The target was an RrF2 family transcriptional regulator from Frisingicoccus sp. Its binding site combined a helical surface with a short stretch of strand and neighbouring loops.

Target sequence: MLITKEIDYSLRMLSALASGEQMTMGDICSHEWVPQQFGYKILKKLAKAGMVDITRGNGGGCRICCDLGQVTLYELVQAMGSETRISACMEAGYKCSRRQQNHNCCVIHNNLTDIQRVLEDELKKHTLGGLIGI

Starting minibinder, 93 residues: GGSDDGEATNEVYDVLDEMDDEKEPTEEQAELIDGAFDHLEIARKYYKQIEKIAKSGKGKSKEGKAEMKAIRKKMRKEVKIIRALLKRLKALQ

This is the structural model for those sequences.
Amino acid sequence: MLITKEIDYSLRMLSALASGEQMTMGDICSHEWVPQQFGYKILKKLAKAGMVDITRGNGGGCRICCDLGQVTLYELVQAMGSETRISACMEAGYKCSRRQQNHNCCVIHNNLTDIQRVLEDELKKHTLGGLIGI
Amino acid sequence: GGSDDGEATNEVYDVLDEMDDEKEPTEEQAELIDGAFDHLEIARKYYKQIEKIAKSGKGKSKEGKAEMKAIRKKMRKEVKIIRALLKRLKALQ
Repeated sequence: MLITKEIDYSLRMLSALASGEQMTMGDICSHEWVPQQFGYKILKKLAKAGMVDITRGNGGGCRICCDLGQVTLYELVQAMGSETRISACMEAGYKCSRRQQNHNCCVIHNNLTDIQRVLEDELKKHTLGGLIGI
Repeated sequence: GGSDDGEATNEVYDVLDEMDDEKEPTEEQAELIDGAFDHLEIARKYYKQIEKIAKSGKGKSKEGKAEMKAIRKKMRKEVKIIRALLKRLKALQ
């Protein structure tokens, strides 16, 4: 599934953080009905991708640190590690018997590659800010 | 309170950072994680109560100091619970 549970939860959590106000992980998860065991894992992935800052210690929490008007759904899908490839033959190093028998020419592969590009282009058209309504 | 509840926050994050991101938590792990964060929020609330008293005129009085001391005792109990939950979580890894 391209829009996984993690992506759904991450959009909700970013919506809670959109004001720029610092929130604890517990507050974010309570506000957005996200299970806490997934909440920290998602925040860690968002922090690795540069979308949020996690401040430790007393008075710490989580704060948005990206421009939601510029960050795309494609970037979020990549940050969560979700599969975007529509076919195994989109993978580097995939060995396809049909292509090998046809001198590395495959109209099916070429057409699926075009469909893959359309999918990726569509994901890149939508900012996170647009998706969460800001 | 900064040392006790601030340390507990760092300890929770440290244990979670050591967990394998590729594996879904088991039901037992999920309950321990949820419990640790729930008690961390309770400890944070106690810390805020202490701050409110300290910033008020009561902060310098015998009554205010006694009240803050009682709340710190409650906060330390929460920190002990958090540490027990984290010890159990570490043992499952």

On the target, the site comprised Met25, Asp27, Gln36, Gln37, Tyr40, Lys41 and Lys44 in helices, Ile54 and Thr55 in a strand, and Thr24, Arg56, Gly57 and Asn58 in loops. All structures and outcomes described here were computed, and none was measured experimentally. Each round edited the best design so far, called the reference, and was compared with it.

Carrying D17E, the binder of round 1 was predicted to attach less firmly than the starting design. The edit lengthened an acidic side chain in the binder's first helix by one methylene group. Neither design could be placed reliably on the target, so contacts could not explain the decline. Asp17 was retained.

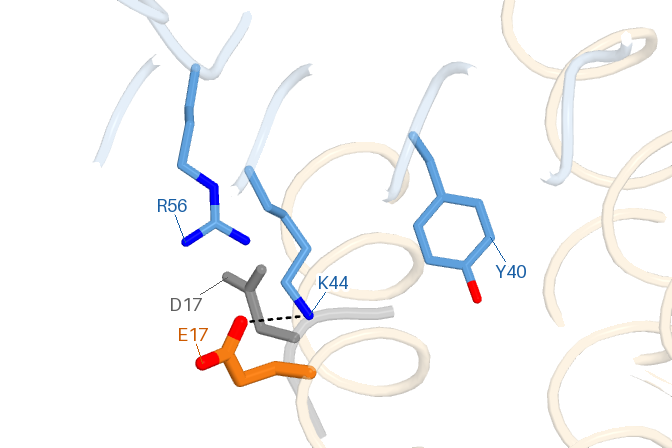
D17E is shown with target Tyr40, Lys44 and Arg56, with the old side chain in gray, the new one in orange and target residues in blue. These views use one predicted model apiece and draw its polar contacts as dashes; some don't hold up in repeat predictions, and the text doesn't count them.

In round 2, K23D gave a binder likely on par with the reference. Reversing the charge of this binder loop residue left the binding mode as uncertain as before, and the edit was not kept.

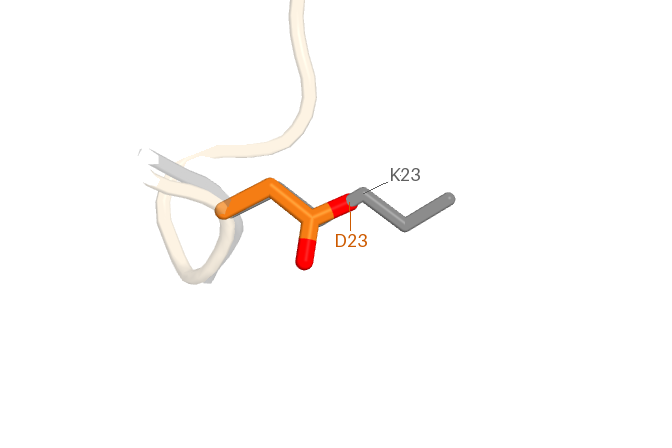
K23D is shown, with no target residue near enough to be drawn.

For G2N, in round 3, the computed call was better binding. With glycine in its N-terminal loop, the binder had lacked a well-defined position; Asn2 now formed a hydrogen bond to the backbone of target Asn58. The amide plausibly supplied an anchor that glycine, having no side chain, could not. This design became the reference.

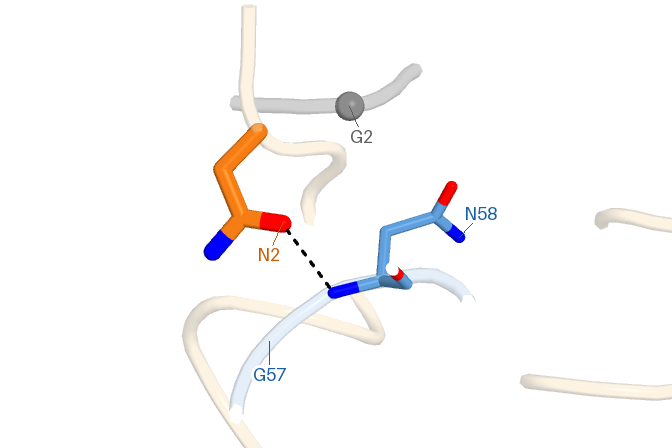
G2N is shown with target Gly57 and Asn58.

Modelling N2H in round 4 suggested poorer binding. Binder Asn2 had bonded to the target Asn58 backbone, whereas with histidine the placement of the binder became uncertain again. Histidine can also form hydrogen bonds, but its larger ring may not have offered the same geometry. Asn2 stayed.

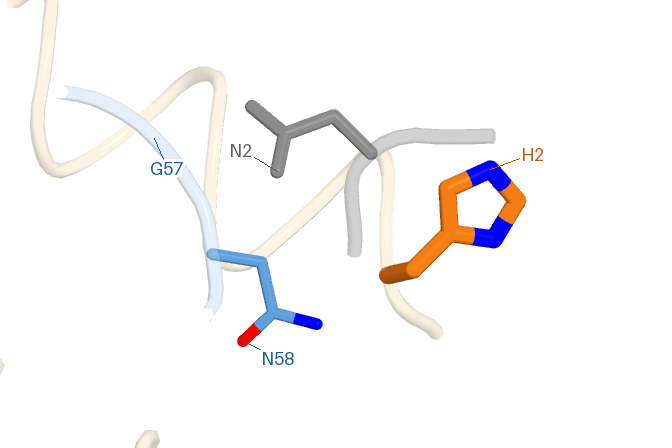
N2H is shown with target Gly57 and Asn58.

All told, the N2D variant of round 5 was predicted to bind more weakly. It too lacked a reliable binding mode and was discarded. Aspartate has nearly the shape of asparagine but is charged and cannot donate a side-chain hydrogen bond, suggesting that the target Asn58 backbone favored a neutral donor.

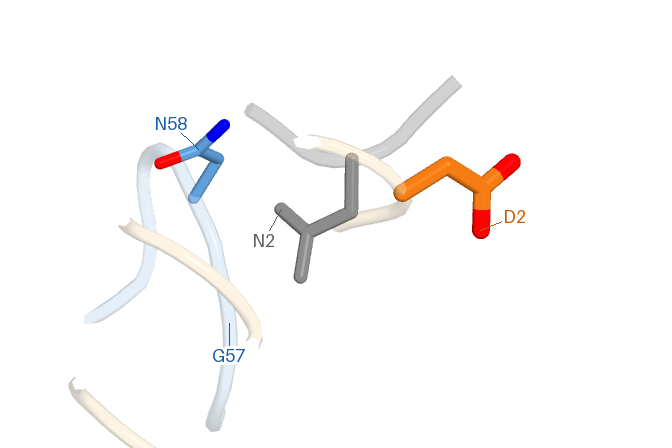
N2D is shown with target Gly57 and Asn58.

When the binder carried D5Y in round 6, its predicted affinity rose sharply. Asp5, in the first helix, had only grazed target Asn58, whereas Tyr5 rested against it. Binder Ser3 exchanged its packing on that asparagine for a backbone hydrogen bond, binder Gly6 added another such bond, and binder Asn10 began to pack against target Arg56. The broad aromatic ring probably helped seat the whole N-terminal segment on this target loop. D5Y joined G2N in the reference.

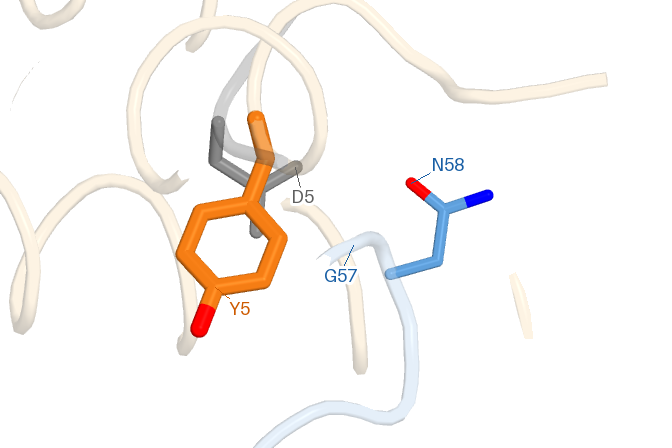
D5Y is shown with target Gly57 and Asn58.

Carrying R44Y in round 7, the binder was expected to attach with equal firmness. Arg44, in its second helix, had lain against target Thr24 and formed a salt bridge with target Asp27. Tyrosine kept only the packing, while a salt bridge appeared between binder Glu24 and target Lys5. Either the original ion pair contributed little or the new one compensated. Arg44 was retained.

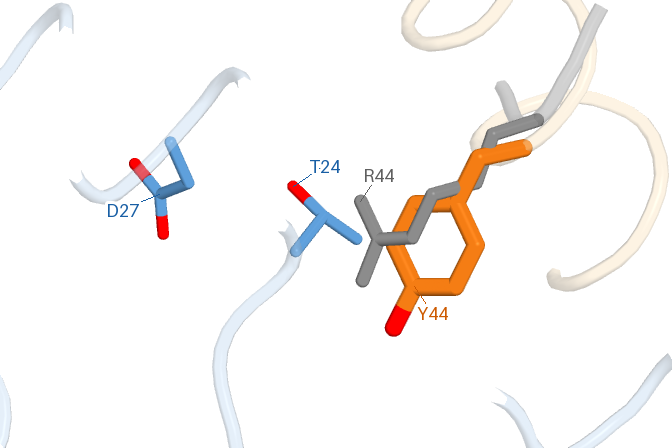
R44Y is shown with target Thr24 and Asp27.

In round 8, G1S gave a binder predicted to be better than the reference. Both glycine and serine at the binder's N-terminus bonded to target Asn58 through their backbone, so the contacts did not explain the gain. Serine may have made the chain end less flexible. The edit was carried forward.

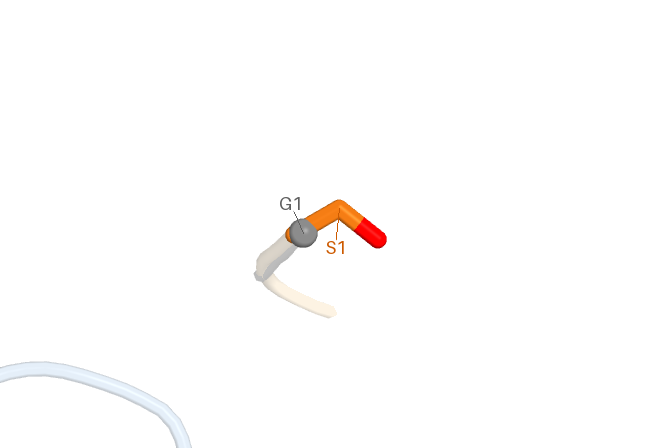
G1S is shown, with no target residue within drawing range.

For T9Q, in round 9, the computed call was no difference. Thr9, in the binder's first helix, had made only marginal contact with target Gly57. The longer glutamine reached that residue's backbone with a hydrogen bond, but binder Asn10 lost its own bond there. One bond apparently replaced the other, and Thr9 stayed.

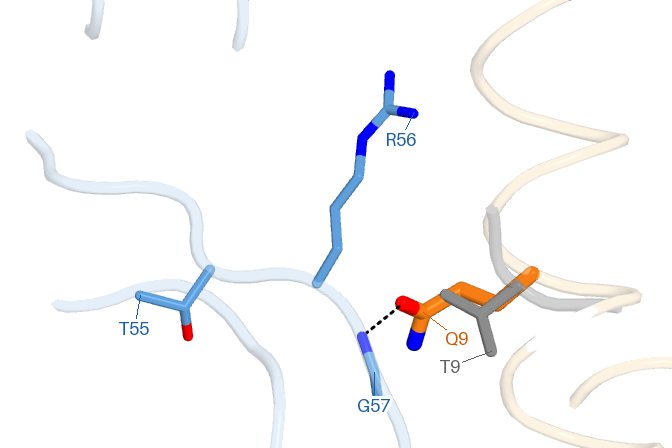
T9Q is shown with target Thr55, Arg56 and Gly57.

Modelling Y47M in round 10 suggested much poorer binding. At this position in the binder's second helix, both side chains packed against target Asn58. With methionine, however, binder Asn2 and Ser3 lost hydrogen bonds to that same residue. The rigid tyrosine ring may have braced the target loop for those bonds in a way that a flexible chain could not. Tyr47 was retained.

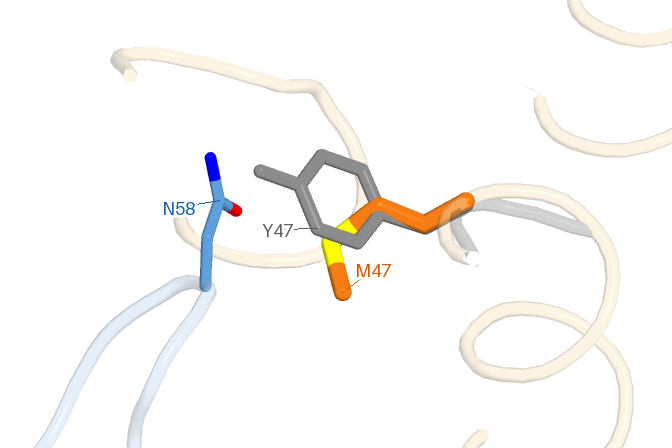
Y47M is shown with target Asn58.

Overall, the D21S variant of round 11 was predicted to bind more weakly. This binder loop position kept its backbone hydrogen bond to target Lys41, but neutral serine could not maintain the salt bridge with target Lys44. Loss of that charge pairing was the likely cost, and the edit was dropped.

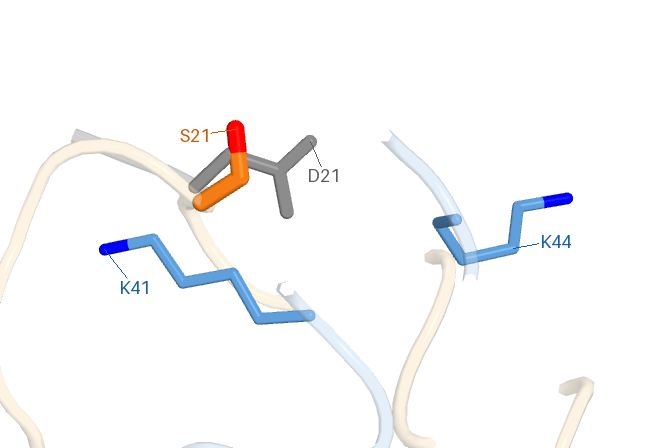
D21S is shown with target Lys41 and Lys44.

With N2G and N10E together in round 12, the binder's predicted affinity fell steeply. Gly2 lost the bond to the target Asn58 backbone, and binder Ser1 and Ser3 lost backbone bonds to that residue. In the first helix, Asn10 had packed against target Arg56 and bonded to the backbone of target Gly57, while Glu10 only brushed them. A new bond from binder Thr9 to that glycine did not compensate. Round 3 suggested that removing Asn2 was costly, but the share due to N10E could not be isolated. Neither edit was kept.

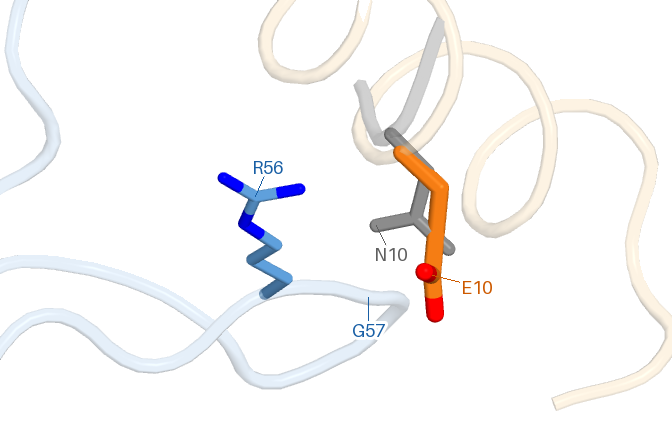
N10E is shown with target Arg56 and Gly57.

Carrying P25Y and E41S in round 13, the binder was predicted to attach more firmly. In the binder loop, Pro25 had packed against target Gln37 and Phe38, whereas Tyr25 lay against Gln37 and Lys41. In the second helix, Glu41 had bonded to target Thr24 and contacted target Gly26, but sat near the like charge of target Asp27; Ser41 made no persistent contact. Elsewhere, binder Asn2 gained packing on target Asn58, binder Lys23 gained a backbone bond to target Lys41, and binder Glu24 lost its packing on target Phe38. The larger ring, relief of charge repulsion, or both could have been responsible. Both edits entered the reference.

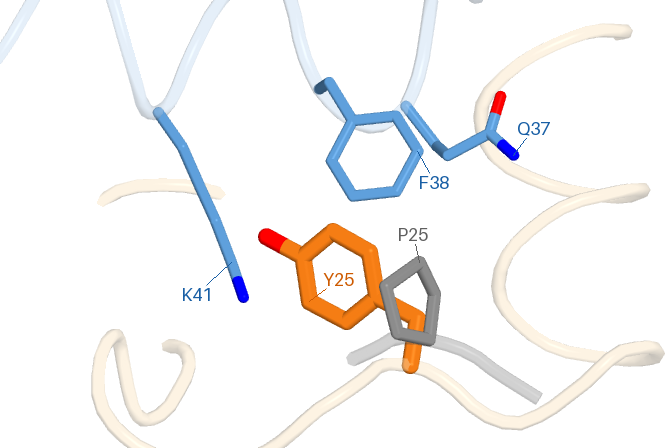
P25Y is shown with target Gln37, Phe38 and Lys41.

In round 14, D38Y gave a binder expected to be far poorer than the reference. Asp38, in the second helix, had formed a hydrogen bond to target Gln36, while tyrosine found no lasting partner. Binder Asp34 also lost its backbone and side-chain bonds to that glutamine. The bulky ring seemed to disrupt a compact polar network, and Asp38 stayed.

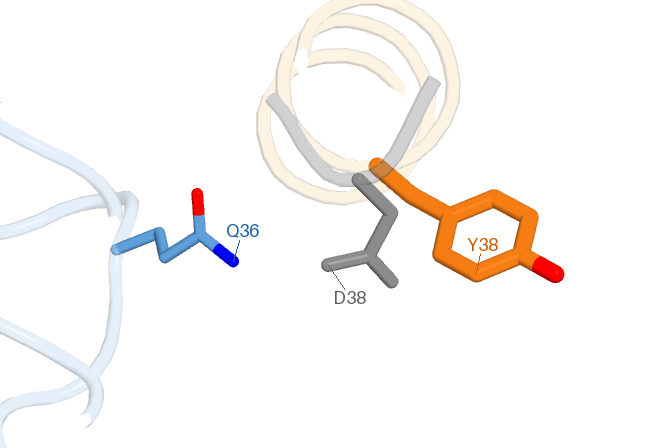
D38Y is shown with target Gln36.

For L16I, in round 15, the computed call was much worse binding. Both isomers packed against target Tyr40 from the binder's first helix, and Ile16 even added a backbone hydrogen bond to target Lys44. However, binder Asp17 no longer packed against the tyrosine. Branching nearer the backbone may have disturbed the local fit, although the contacts only partly explained so large a loss. Leu16 was retained.

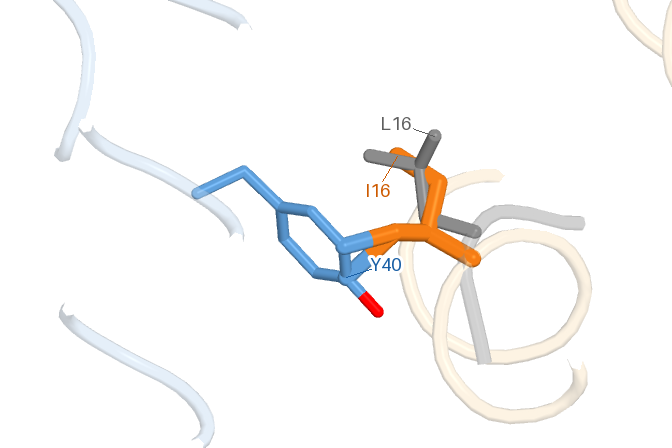
L16I is shown with target Tyr40.

Modelling D20L in round 16 suggested better binding. Asp20, in the binder loop, had scarcely reached target Lys41. Leu20 nestled against target Tyr40, Lys41 and Lys44 and bonded to Lys41 through its backbone. Binder Glu22 took over from Lys23 in making another backbone bond to that lysine, while binder Tyr25 lost its packing there and binder Asp21 lost its salt bridge to target Lys44. Nonpolar contact with the aromatic ring and the hydrocarbon stems of the lysines probably outweighed these losses. D20L was carried forward.

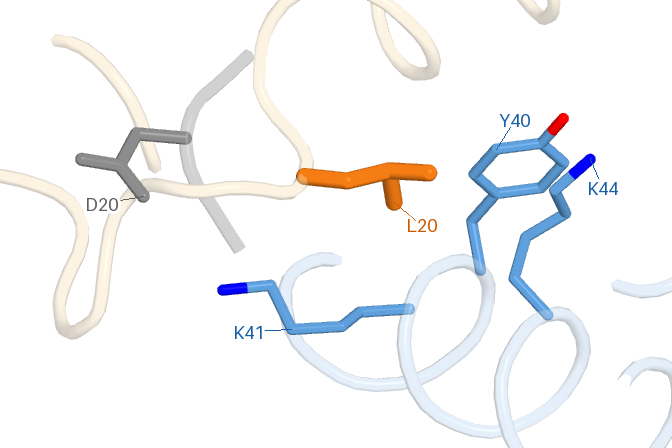
D20L is shown with target Tyr40, Lys41 and Lys44.

All told, the D34S variant of round 17 was predicted to bind no differently. At this position in the binder's second helix, serine preserved both the backbone and side-chain hydrogen bonds to target Gln36. The contact thus appeared to need no negative charge. The reference kept Asp34.

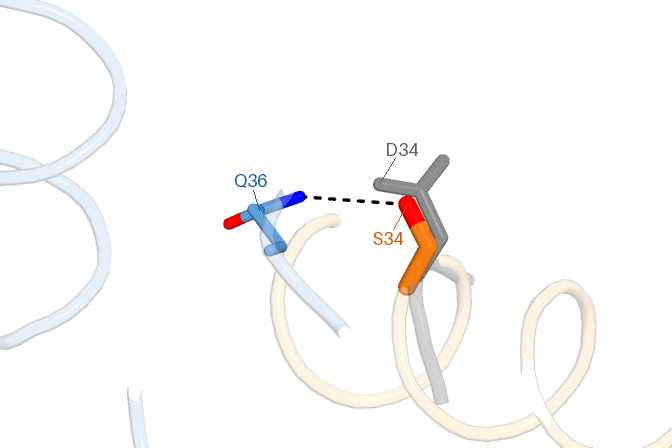
D34S is shown with target Gln36.

When the binder carried L20F in round 18, its predicted affinity held steady. Phe20 kept the loop's backbone bond to target Lys41 and its packing against target Lys41 and Lys44, but left Tyr40 for Lys45 and Lys48 on the target. The two hydrophobic side chains seemed to find comparably useful surfaces, and Leu20 stayed.

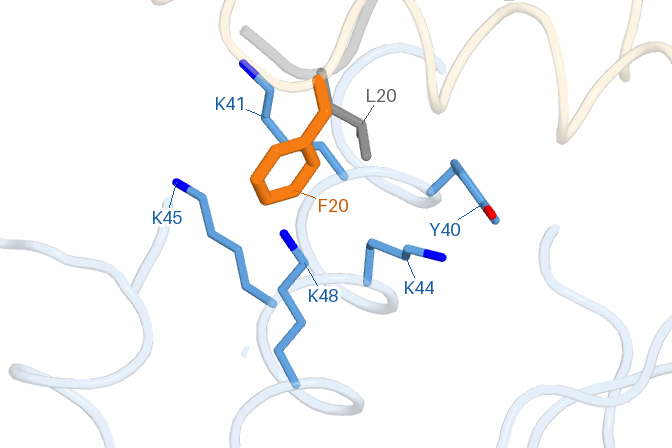
L20F is shown with target Tyr40, Lys41, Lys44, Lys45 and Lys48.

Carrying F37L in round 19, the binder was predicted to attach far less firmly. Like phenylalanine, leucine packed against target Met25 and Gln36 from the second helix. Binder Tyr25 regained packing on target Lys41, but backbone hydrogen bonds from binder Asn10 to target Arg56 and from binder Asp34 to target Gln36 disappeared. Losses on both helices suggested that the larger, flat ring helped set the position of the whole binder. Phe37 was retained.

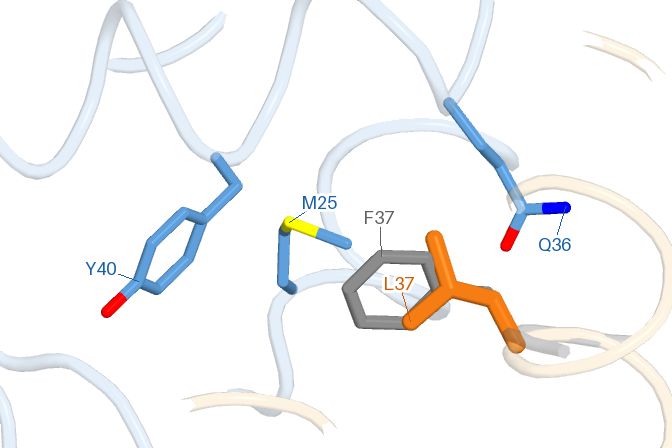
F37L is shown with target Met25, Gln36 and Tyr40.

The best design overall was the reference established in round 16, which carried G1S, G2N, D5Y, D20L, P25Y and E41S. It was predicted to bind far better than the starting design, and its interface was modelled with confidence.

Final sequence: SNSDYGEATNEVYDVLDEMLDEKEYTEEQAELIDGAFDHLSIARKYYKQIEKIAKSGKGKSKEGKAEMKAIRKKMRKEVKIIRALLKRLKALQ

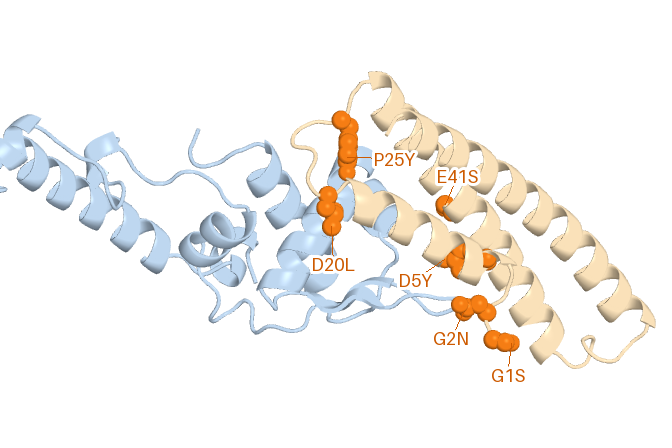
The whole final complex is shown with the target in pale blue, the binder in pale orange and the side chains that differ from the start as orange spheres.

Taken together, the predictions favored a binder that engaged three parts of the target. At the target loop from Arg56 to Asn58, they favored an asparagine amide at binder position 2 and tyrosine rings at positions 5 and 47, accompanied by hydrogen bonds from binder Ser3, Gly6 and Asn10. Serine was preferred to glycine at position 1. At target Tyr40, Lys41 and Lys44, they favored nonpolar packing from binder Leu16 and from leucine or phenylalanine at position 20. Nearby in the final model, binder Tyr13 lay against target Tyr40 and Arg56, and binder Asp14 and Asp17 paired with that arginine, Asp17 also reaching target Lys44. At target Met25 and Gln36, the preference was for aromatic Phe37 on the binder, flanked by small hydrogen-bonding residues: aspartate or serine at 34 and aspartate at 38. Binder Tyr25 and Ser41 were supported only as a pair.

The predictions argued against glycine, histidine or aspartate at binder position 2, methionine at 47, leucine at 37 and a bulky tyrosine at 38. They also disfavored the seemingly conservative isoleucine at 16, as well as glutamate at 17 and serine at 21, although the last two were tested only before the interface was defined and before Leu20 was introduced, respectively. Preserving a residue's own contact was not enough: the favored side chains also tended to sustain the surrounding hydrogen bonds to target Asn58 and Gln36.